The starting design is a 91-residue minibinder aimed at a bacteriophage T5 Orf172 DNA-binding domain-containing protein from an unclassified Mesorhizobium. The target sequence may be just one domain of that protein.

Target: MTIIRKHGPRPVREDPGFVYVMTAEHGGVKIGMSTDPTRRCKAVNRNKAIKAVVVFQRHFADHDDAERLTHIALAKWRLSGEWYSCPVEAAVAAVEALPA

Starting design: MDKYELIVYATDPSGETEVYEITATFDEAAEVAEAILKMYLESGEYDSYDVDYRRNGEFKGQLNLDLADFDGDHDLLLEDFREWARERRAQ

The two are predicted to dock like this:
């Protein structure tokens, strides 16, 4: 039996997974979340001439919240979307500073 | 008997999110999830999607689909969803 429910406000849920840091040859840093960062990197790279690579990932019990806090911490370096002009080390430090 | 749930999230640029929860056999849930993704893509109002997979109440993983990562190409986004569904069906 197929049941389809449309919800109102997004339910609050703690979803475990990774926050990742990727770099690309153009020097940008991408911050995101994924339960499988390697697979995510392949998707980001689809049909791209310049490839991103995962340089850091950290597991969190609530990766949605960890990603949100990371984006807040790096806001002054934001370029476009989830890409940042910060040094890689600053991105990694921001993710490492969070509680797991 | 296994209980399969796919939860589709569609988020607009303002951060407003719509959510559909689908309980079915895995193949039926994936088919419905794809139809929902197509509907939201065709609306032009949403640019970020997530799909959660739960089996027997256990969180198994989440797919993140940002339209910008596919350069706005709906078919590439939908193909990534289909590839993910095939991978998850084997689990």
């Amino acid at each position: 039996m197929t049941i389809i429910r449309k919800h109102g406000p997004r339910p609050v849920r703690e979803d475990p997974g990774f926050v990742y840091v990727m770099t690309a040859e153009h020097g940008g840093v991408k911050i995101g979340m994924s339960t499988d960062p390697t697979r995510r990197c392949k998707a980001v790279n689809r049909n791209k001439a310049i490839k991103a690579v995962v340089v850091f990932q950290r597991h969190f019990a609530d990766h949605d919240d960890a990603e949100r806090l990371t984006h807040i911490a790096l806001a002054k370096w934001r370029l476009s979307g989830e890409w940042y002009s910060c040094p890689v080390e600053a991105a990694v430090a921001a993710v490492e500073a969070l509680p797991a | 008997m296994d209980k399969y749930e796919l939860i589709v999230y569609a988020t607009d640029p303002s951060g407003e999110t719509e959510v559909y929860e689908i309980t079915a056999t895995f193949d039926e849930a994936a088919e419905v999830a794809e139809a929902i993704l197509k509907m939201y893509l065709e609306s032009g109002e949403y640019d970020s999607y997530d799909v959660d997979y739960r089996r027997n109440g256990e969180f198994k993983g989440q797919l993140n689909l940002d339209l910008a990562d596919f350069d706005g190409d709906h078919d590439l986004l939908l193909e990534d969803f289909r590839e993910w569904a095939r991978e998850r069906r084997a689990q």

The binder's second strand pairs with the target's N-terminal strand, backbone to backbone. Its third and fourth strands meet the loop around target Arg13 and Asp15, while acidic side chains farther along the binder reach target Lys30, Arg39, Arg40 and Arg46. Every structure and effect on binding here is a prediction model's estimate, and none has been measured.

## Round 1: Y20N

Binder Tyr20, in the second strand, rests against target Ile4 and Lys6. What happens with a smaller, polar asparagine?

Result: The design is predicted to bind better, and Y20N enters the running best. Asn20 only grazes target Ile3, Ile4 and Arg5. Binder Val19 loses its backbone hydrogen bond to target His7, while binder Thr17 gains one to target Gly8. Removing the ring may let the strands settle into a more favorable alignment.

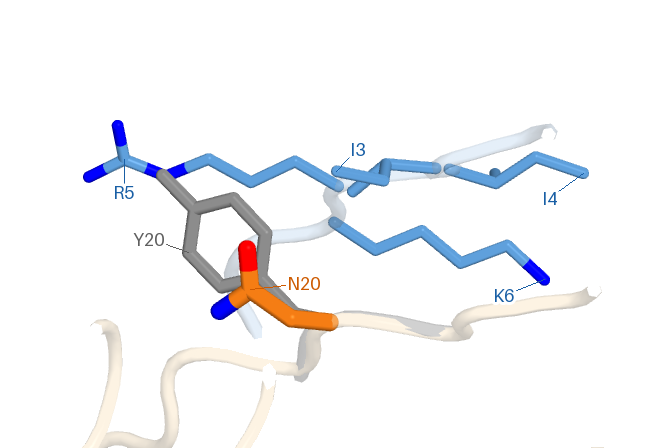
Y20N beside target Ile3, Ile4, Arg5 and Lys6, with the old side chain gray, the new one orange and the target's residues blue. In every panel, a dashed line is a polar contact in that particular model; only those that persist from model to model count as bonds in the text.

## Round 2: F59L

In the fourth strand, binder Phe59 lies against target Asp15, Pro16 and Thr35. Can leucine do the same job?

Result: By the model, this variant is less likely to bind. Leu59 reaches only Asp15, which suggests that the broad ring is needed to span the patch.

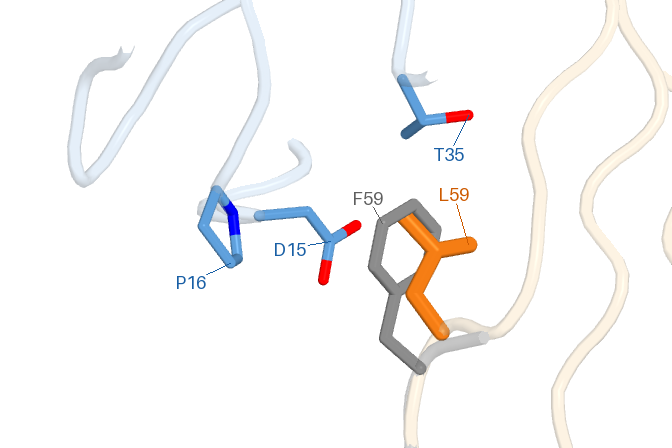
F59L with target Asp15, Pro16 and Thr35.

## Round 3: D50E

Binder Asp50, in the third strand, forms a salt bridge with target Arg10. Does lengthening it to glutamate matter?

Result: Predicted binding is about the same, and Asp50 stays. Glu50 keeps the bridge, probably because the flexible arginine can meet either acid.

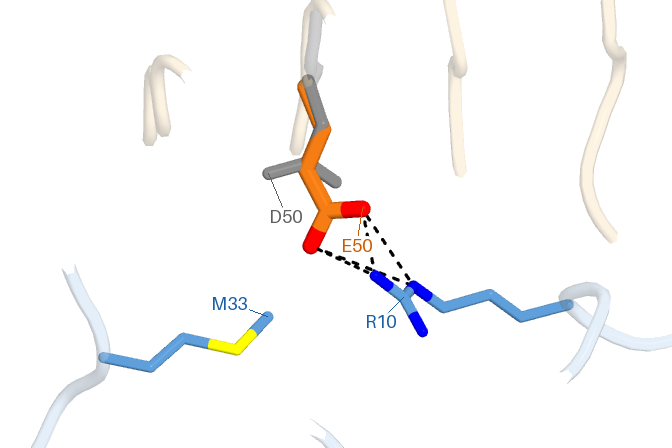
D50E near target Arg10 and Met33.

## Round 4: Y9F

From the first strand, binder Tyr9 touches target Arg10 and Pro11 and hydrogen-bonds to Arg13. What if it loses its hydroxyl?

Result: The model sees little difference, so Tyr9 remains. Phe9 lies against target Pro11 and Arg13, and its ring contacts may make up for the missing hydrogen bond.

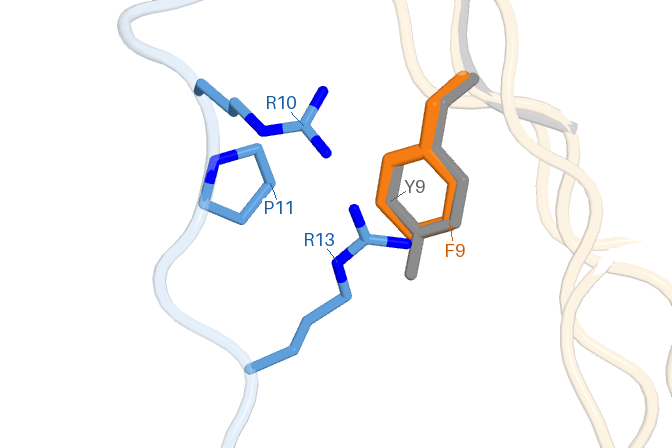
Y9F among target Arg10, Pro11 and Arg13.

## Round 5: F59M

How does flexible methionine compare with binder Phe59 on target Asp15, Pro16 and Thr35?

Result: The variant is predicted to bind far worse. Met59 retains Asp15 and Pro16 but misses Thr35, as leucine does. A flat, rigid ring seems to suit this surface, though the contacts do not explain why methionine costs more than leucine.

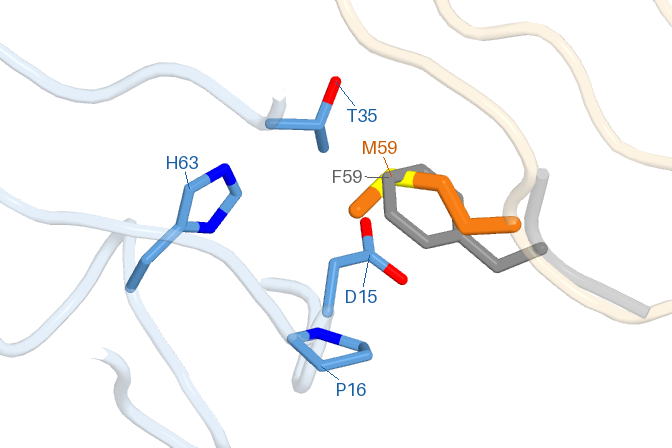
F59M with target Asp15, Pro16, Thr35 and His63.

## Round 6: R88D

Binder Arg88, in the second helix, just brushes target Thr35. What does reversing its charge do?

Result: Binding becomes far less likely, by the model. Asp88 has no stable contact with the target, but so small a loss hardly explains the drop. Aspartate is a poor helix former and may unsettle the binder itself.

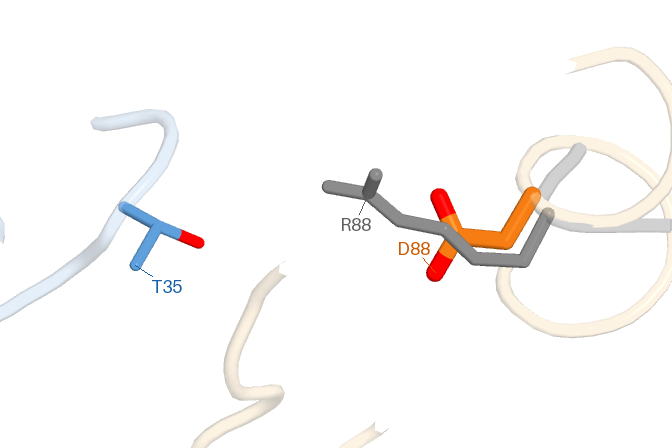
R88D near target Thr35.

## Round 7: T17S

Binder Thr17, in the second strand, shares a backbone hydrogen bond with target Gly8. Does trimming it to serine change anything?

Result: The prediction hardly moves, and Thr17 is retained. Ser17 makes the same backbone bond, which apparently has no need of threonine's methyl group.

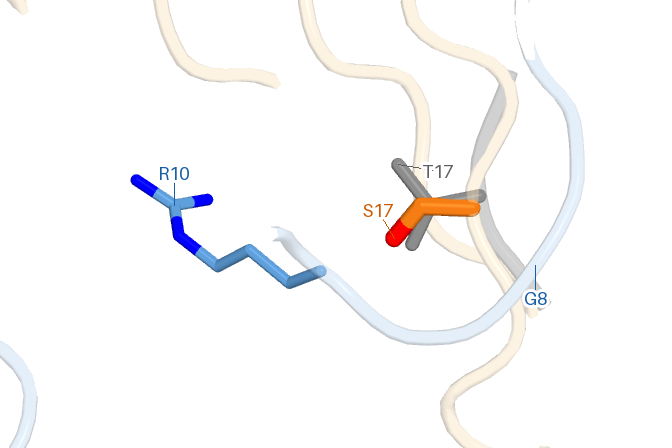
T17S beside target Gly8 and Arg10.

## Round 8: D52E

Binder Asp52, in the third strand, sits close to the similarly charged target Asp15. How does a longer acid fare?

Result: It is predicted to bind worse. Glu52 gains a salt bridge with target Arg13 but remains near Asp15. The extra length may bring crowding or repulsion that outweighs the new bridge.

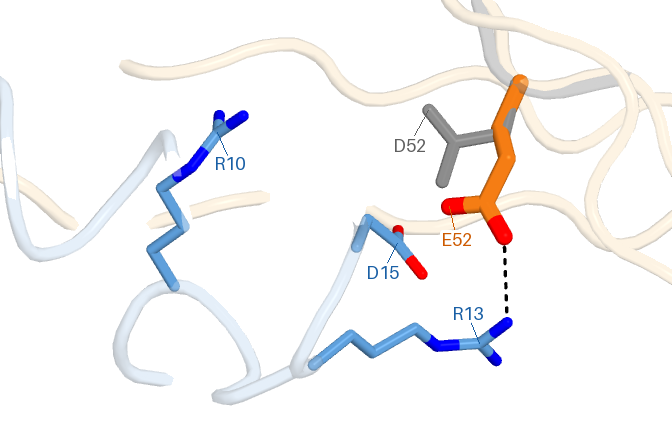
D52E with target Arg10, Arg13 and Asp15.

## Round 9: R54F

Binder Arg54, also in the third strand, forms a salt bridge with target Asp15 while lying near the positive Arg13. What follows from an uncharged phenylalanine?

Result: The design is far less likely to bind, by the model. Phe54 finds no lasting target contact, and binder Glu21 loses its bridge to target Arg13. Pairing with Asp15 seems worth the nearby positive charge.

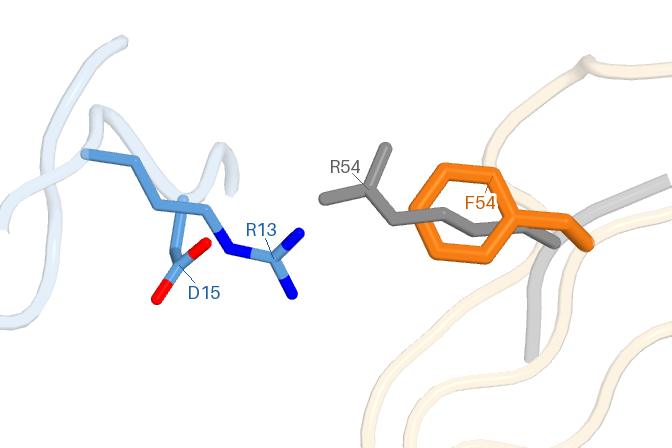
R54F facing target Arg13 and Asp15.

## Round 10: E16R

In the second strand, binder Glu16 hydrogen-bonds to target His7. What happens with arginine there?

Result: Predicted binding is essentially unchanged, so Glu16 stays. Arg16 only skims target His7 and Gly8, suggesting that the original hydrogen bond contributes little.

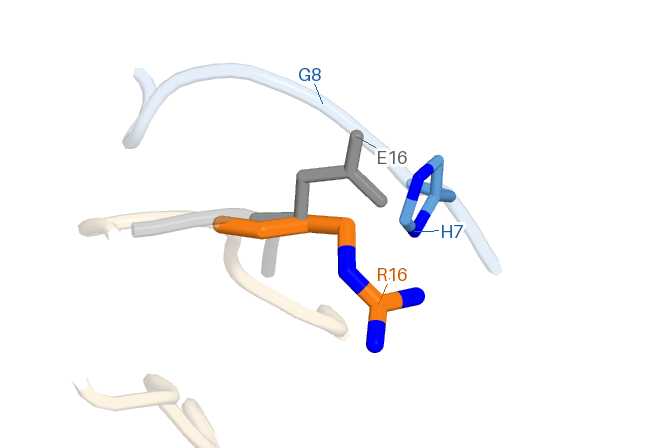
E16R beside target His7 and Gly8.

## Round 11: R54H

Can polar histidine stand in for binder Arg54, which pairs with target Asp15 next to Arg13?

Result: The model predicts worse binding. His54 makes only a glancing contact with Arg13. Shorter and mostly neutral, it presumably lacks both the reach and the charge to hold Asp15.

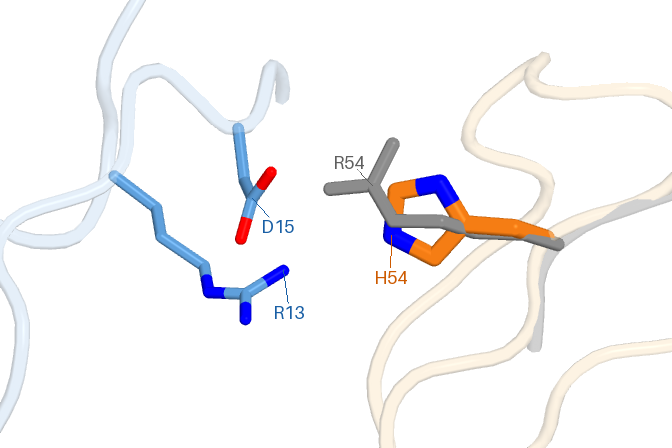
R54H with target Arg13 and Asp15.

## Round 12: E18P

Binder Glu18, in the second strand, forms a salt bridge with target Arg5 and both touches and hydrogen-bonds to His7. What does proline do here?

Result: This replacement makes binding less likely, by the model. Pro18 still rests on His7 but loses both polar contacts, and binder Asp66 loses its bridge to target Arg40. Proline also lacks a backbone NH and may distort the strand.

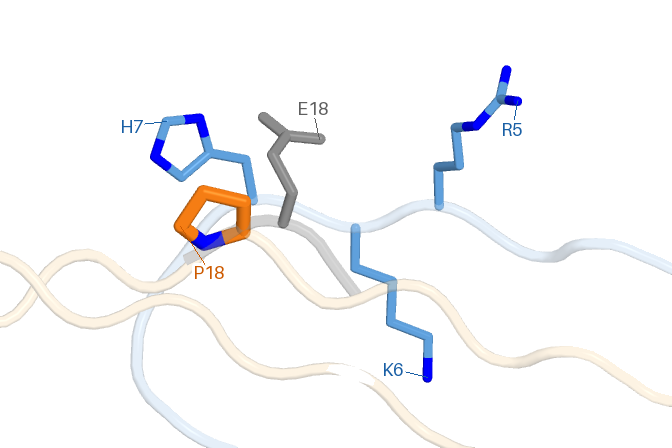
E18P alongside target Arg5, Lys6 and His7.

## Round 13: R54E

Binder Arg54 is attracted to target Asp15 and shares a charge with Arg13. What if glutamate reverses that arrangement?

Result: The variant is predicted to bind worse. Glu54 does bridge to Arg13, as binder Asp52 now does, but binder Glu21 loses that partner and the Asp15 bridge is gone. As with phenylalanine and histidine, giving up Asp15 is a likely cost.

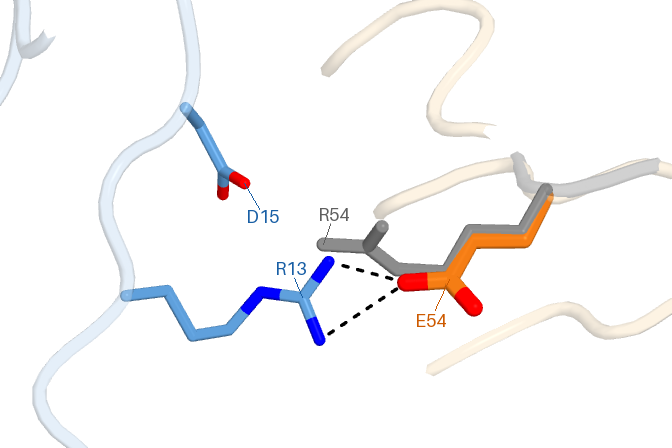
R54E near target Arg13 and Asp15.

## Round 14: A68E

Binder Ala68, in the loop after the fourth strand, makes faint contact with target Lys48. How does glutamate compare?

Result: By the model, the design is more likely to bind, and A68E joins Y20N in the running best. Glu68 hydrogen-bonds to target Ser80, and elsewhere binder Glu16 settles against target Gly8. The longer, polar side chain probably helps by reaching a partner that alanine cannot.

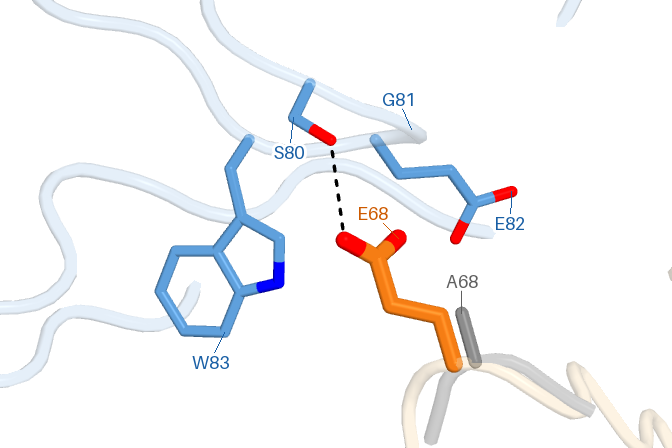
A68E beside target Ser80, Gly81, Glu82 and Trp83.

## Round 15: N64G

In the fourth strand, binder Asn64 lies against target Met33 and makes a backbone hydrogen bond with Arg40. What does removing its side chain do?

Result: Predicted binding gets worse. Gly64 keeps the hydrogen bond but leaves Met33 uncovered, and glycine's flexibility may also loosen the strand.

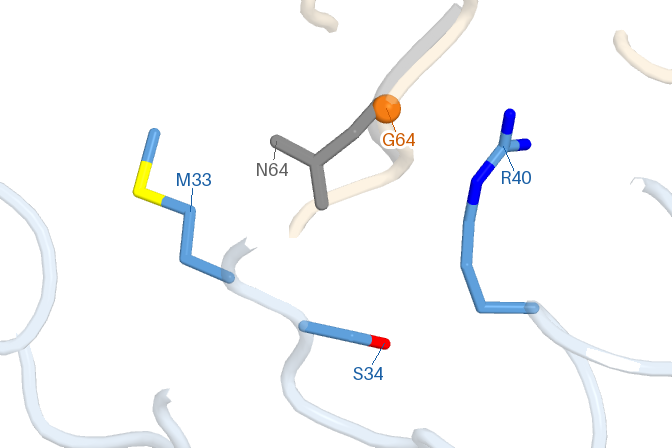
N64G with target Met33, Ser34 and Arg40.

## Round 16: L65Y

Binder Leu65, next along that strand, only brushes target Arg40. What comes of a larger, aromatic tyrosine?

Result: It leaves the design less likely to bind, by the model. Tyr65 touches Arg40 just as lightly, while other contacts shift, including the loss of binder Tyr9's hydrogen bond to target Arg13. The added bulk may disturb the binder's own packing.

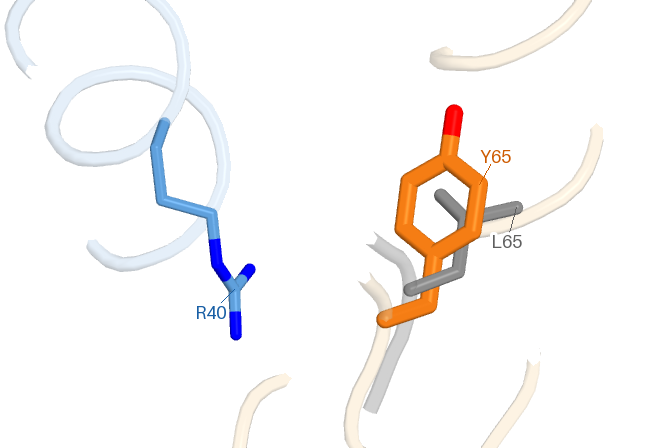
L65Y near target Arg40.

## Round 17: R54F

Binder Arg54 still pairs with target Asp15 beside Arg13. How does phenylalanine fare now that the binder carries Glu68?

Result: Again, the prediction is for far worse binding. This time Phe54 rests on Arg13, but that contact apparently cannot make up for the lost Asp15 bridge.

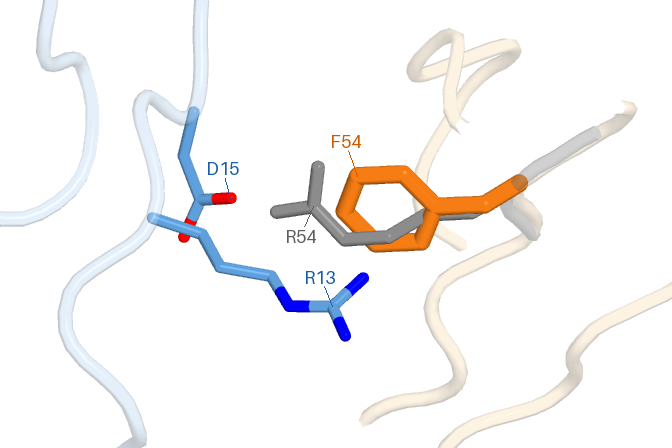
R54F, in the design carrying Glu68, with target Arg13 and Asp15.

## Round 18: E21N

Binder Glu21, in the second strand, has a backbone hydrogen bond with target Ile4 and salt bridges with Lys6 and Arg13. What if it becomes neutral asparagine?

Result: The design is about as likely to bind as before, by the model, and Glu21 stays. Asn21 keeps the backbone bond and drops both bridges. They may matter little, or a bridge gained between binder Glu18 and target Arg5 may compensate.

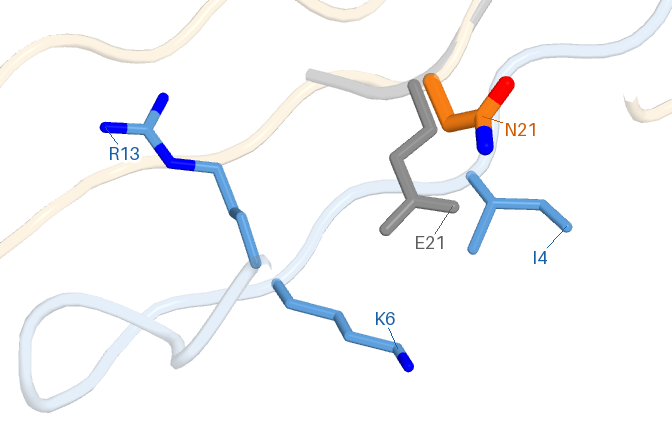
E21N with target Ile4, Lys6 and Arg13.

## Round 19: D52K

Binder Asp52 remains close to the negative target Asp15. What does a positive lysine do there?

Result: The variant is predicted to bind worse, although Lys52 lies against Asp15 and forms salt bridges with target Asp15 and Asp64. Binder Tyr9 loses its hydrogen bond to target Arg13. Since glutamate also fares worse, this site may prefer a short side chain, but the contacts do not settle the cause.

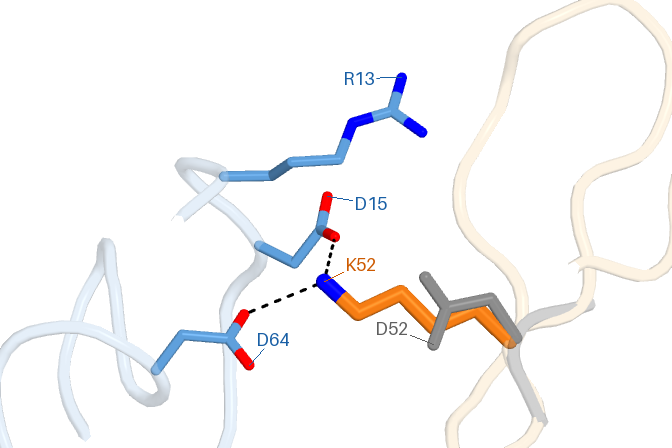
D52K among target Arg13, Asp15 and Asp64.

## What does this target want from a binder?

The best design overall carries Y20N and A68E. It is predicted to bind far better than the start, and the model is confident in its interface.

Final design: MDKYELIVYATDPSGETEVNEITATFDEAAEVAEAILKMYLESGEYDSYDVDYRRNGEFKGQLNLDLEDFDGDHDLLLEDFREWARERRAQ

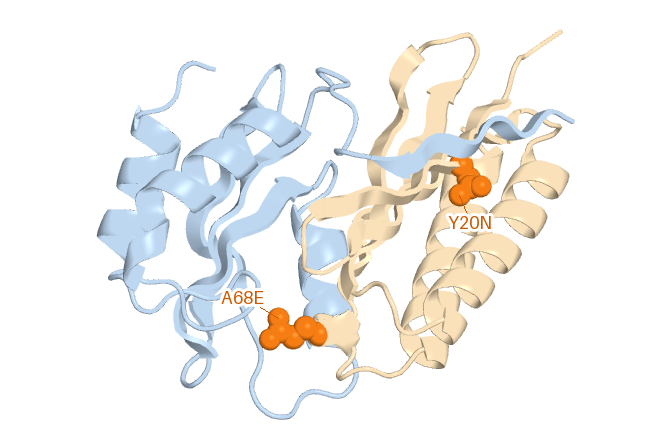
The whole final complex, with the target pale blue, the binder pale orange and the side chains that differ from the start as orange spheres.

The predictions favor a binder strand paired with the target's N-terminus. Binder Thr17, Val19, Glu21 and Thr23 bond through the backbone to target Gly8, Lys6, Ile4 and Thr2, the last three shifted by one residue from the start. Small, polar Asn20, which ends up hydrogen-bonded to target Arg5, is preferred to tyrosine. Binder positions 9, 16, 17, 21 and 50 tolerate the replacements tried.

Around target Asp15, the model prefers a long, positive side chain at binder position 54, an aromatic ring at 59 and the short aspartate at 52. Farther along, it favors Asn64 against target Met33, a glutamate at 68 reaching target Ser80, and keeping Leu65 and Arg88 despite their sparse contacts. Binder Asp66, Asp69, Asp80, Glu83 and Glu87 meet the target's basic patch of Lys30, Arg39, Arg40 and Arg46, and binder Trp84 rests on Arg39, though no round tests these positions.

The predictions argue against proline at binder position 18, glycine at 64, tyrosine at 65, aspartate at 88, and giving up Arg54 or Phe59. They also caution against trusting a new salt bridge alone, since those gained at 52 and 54 all come with worse predicted binding.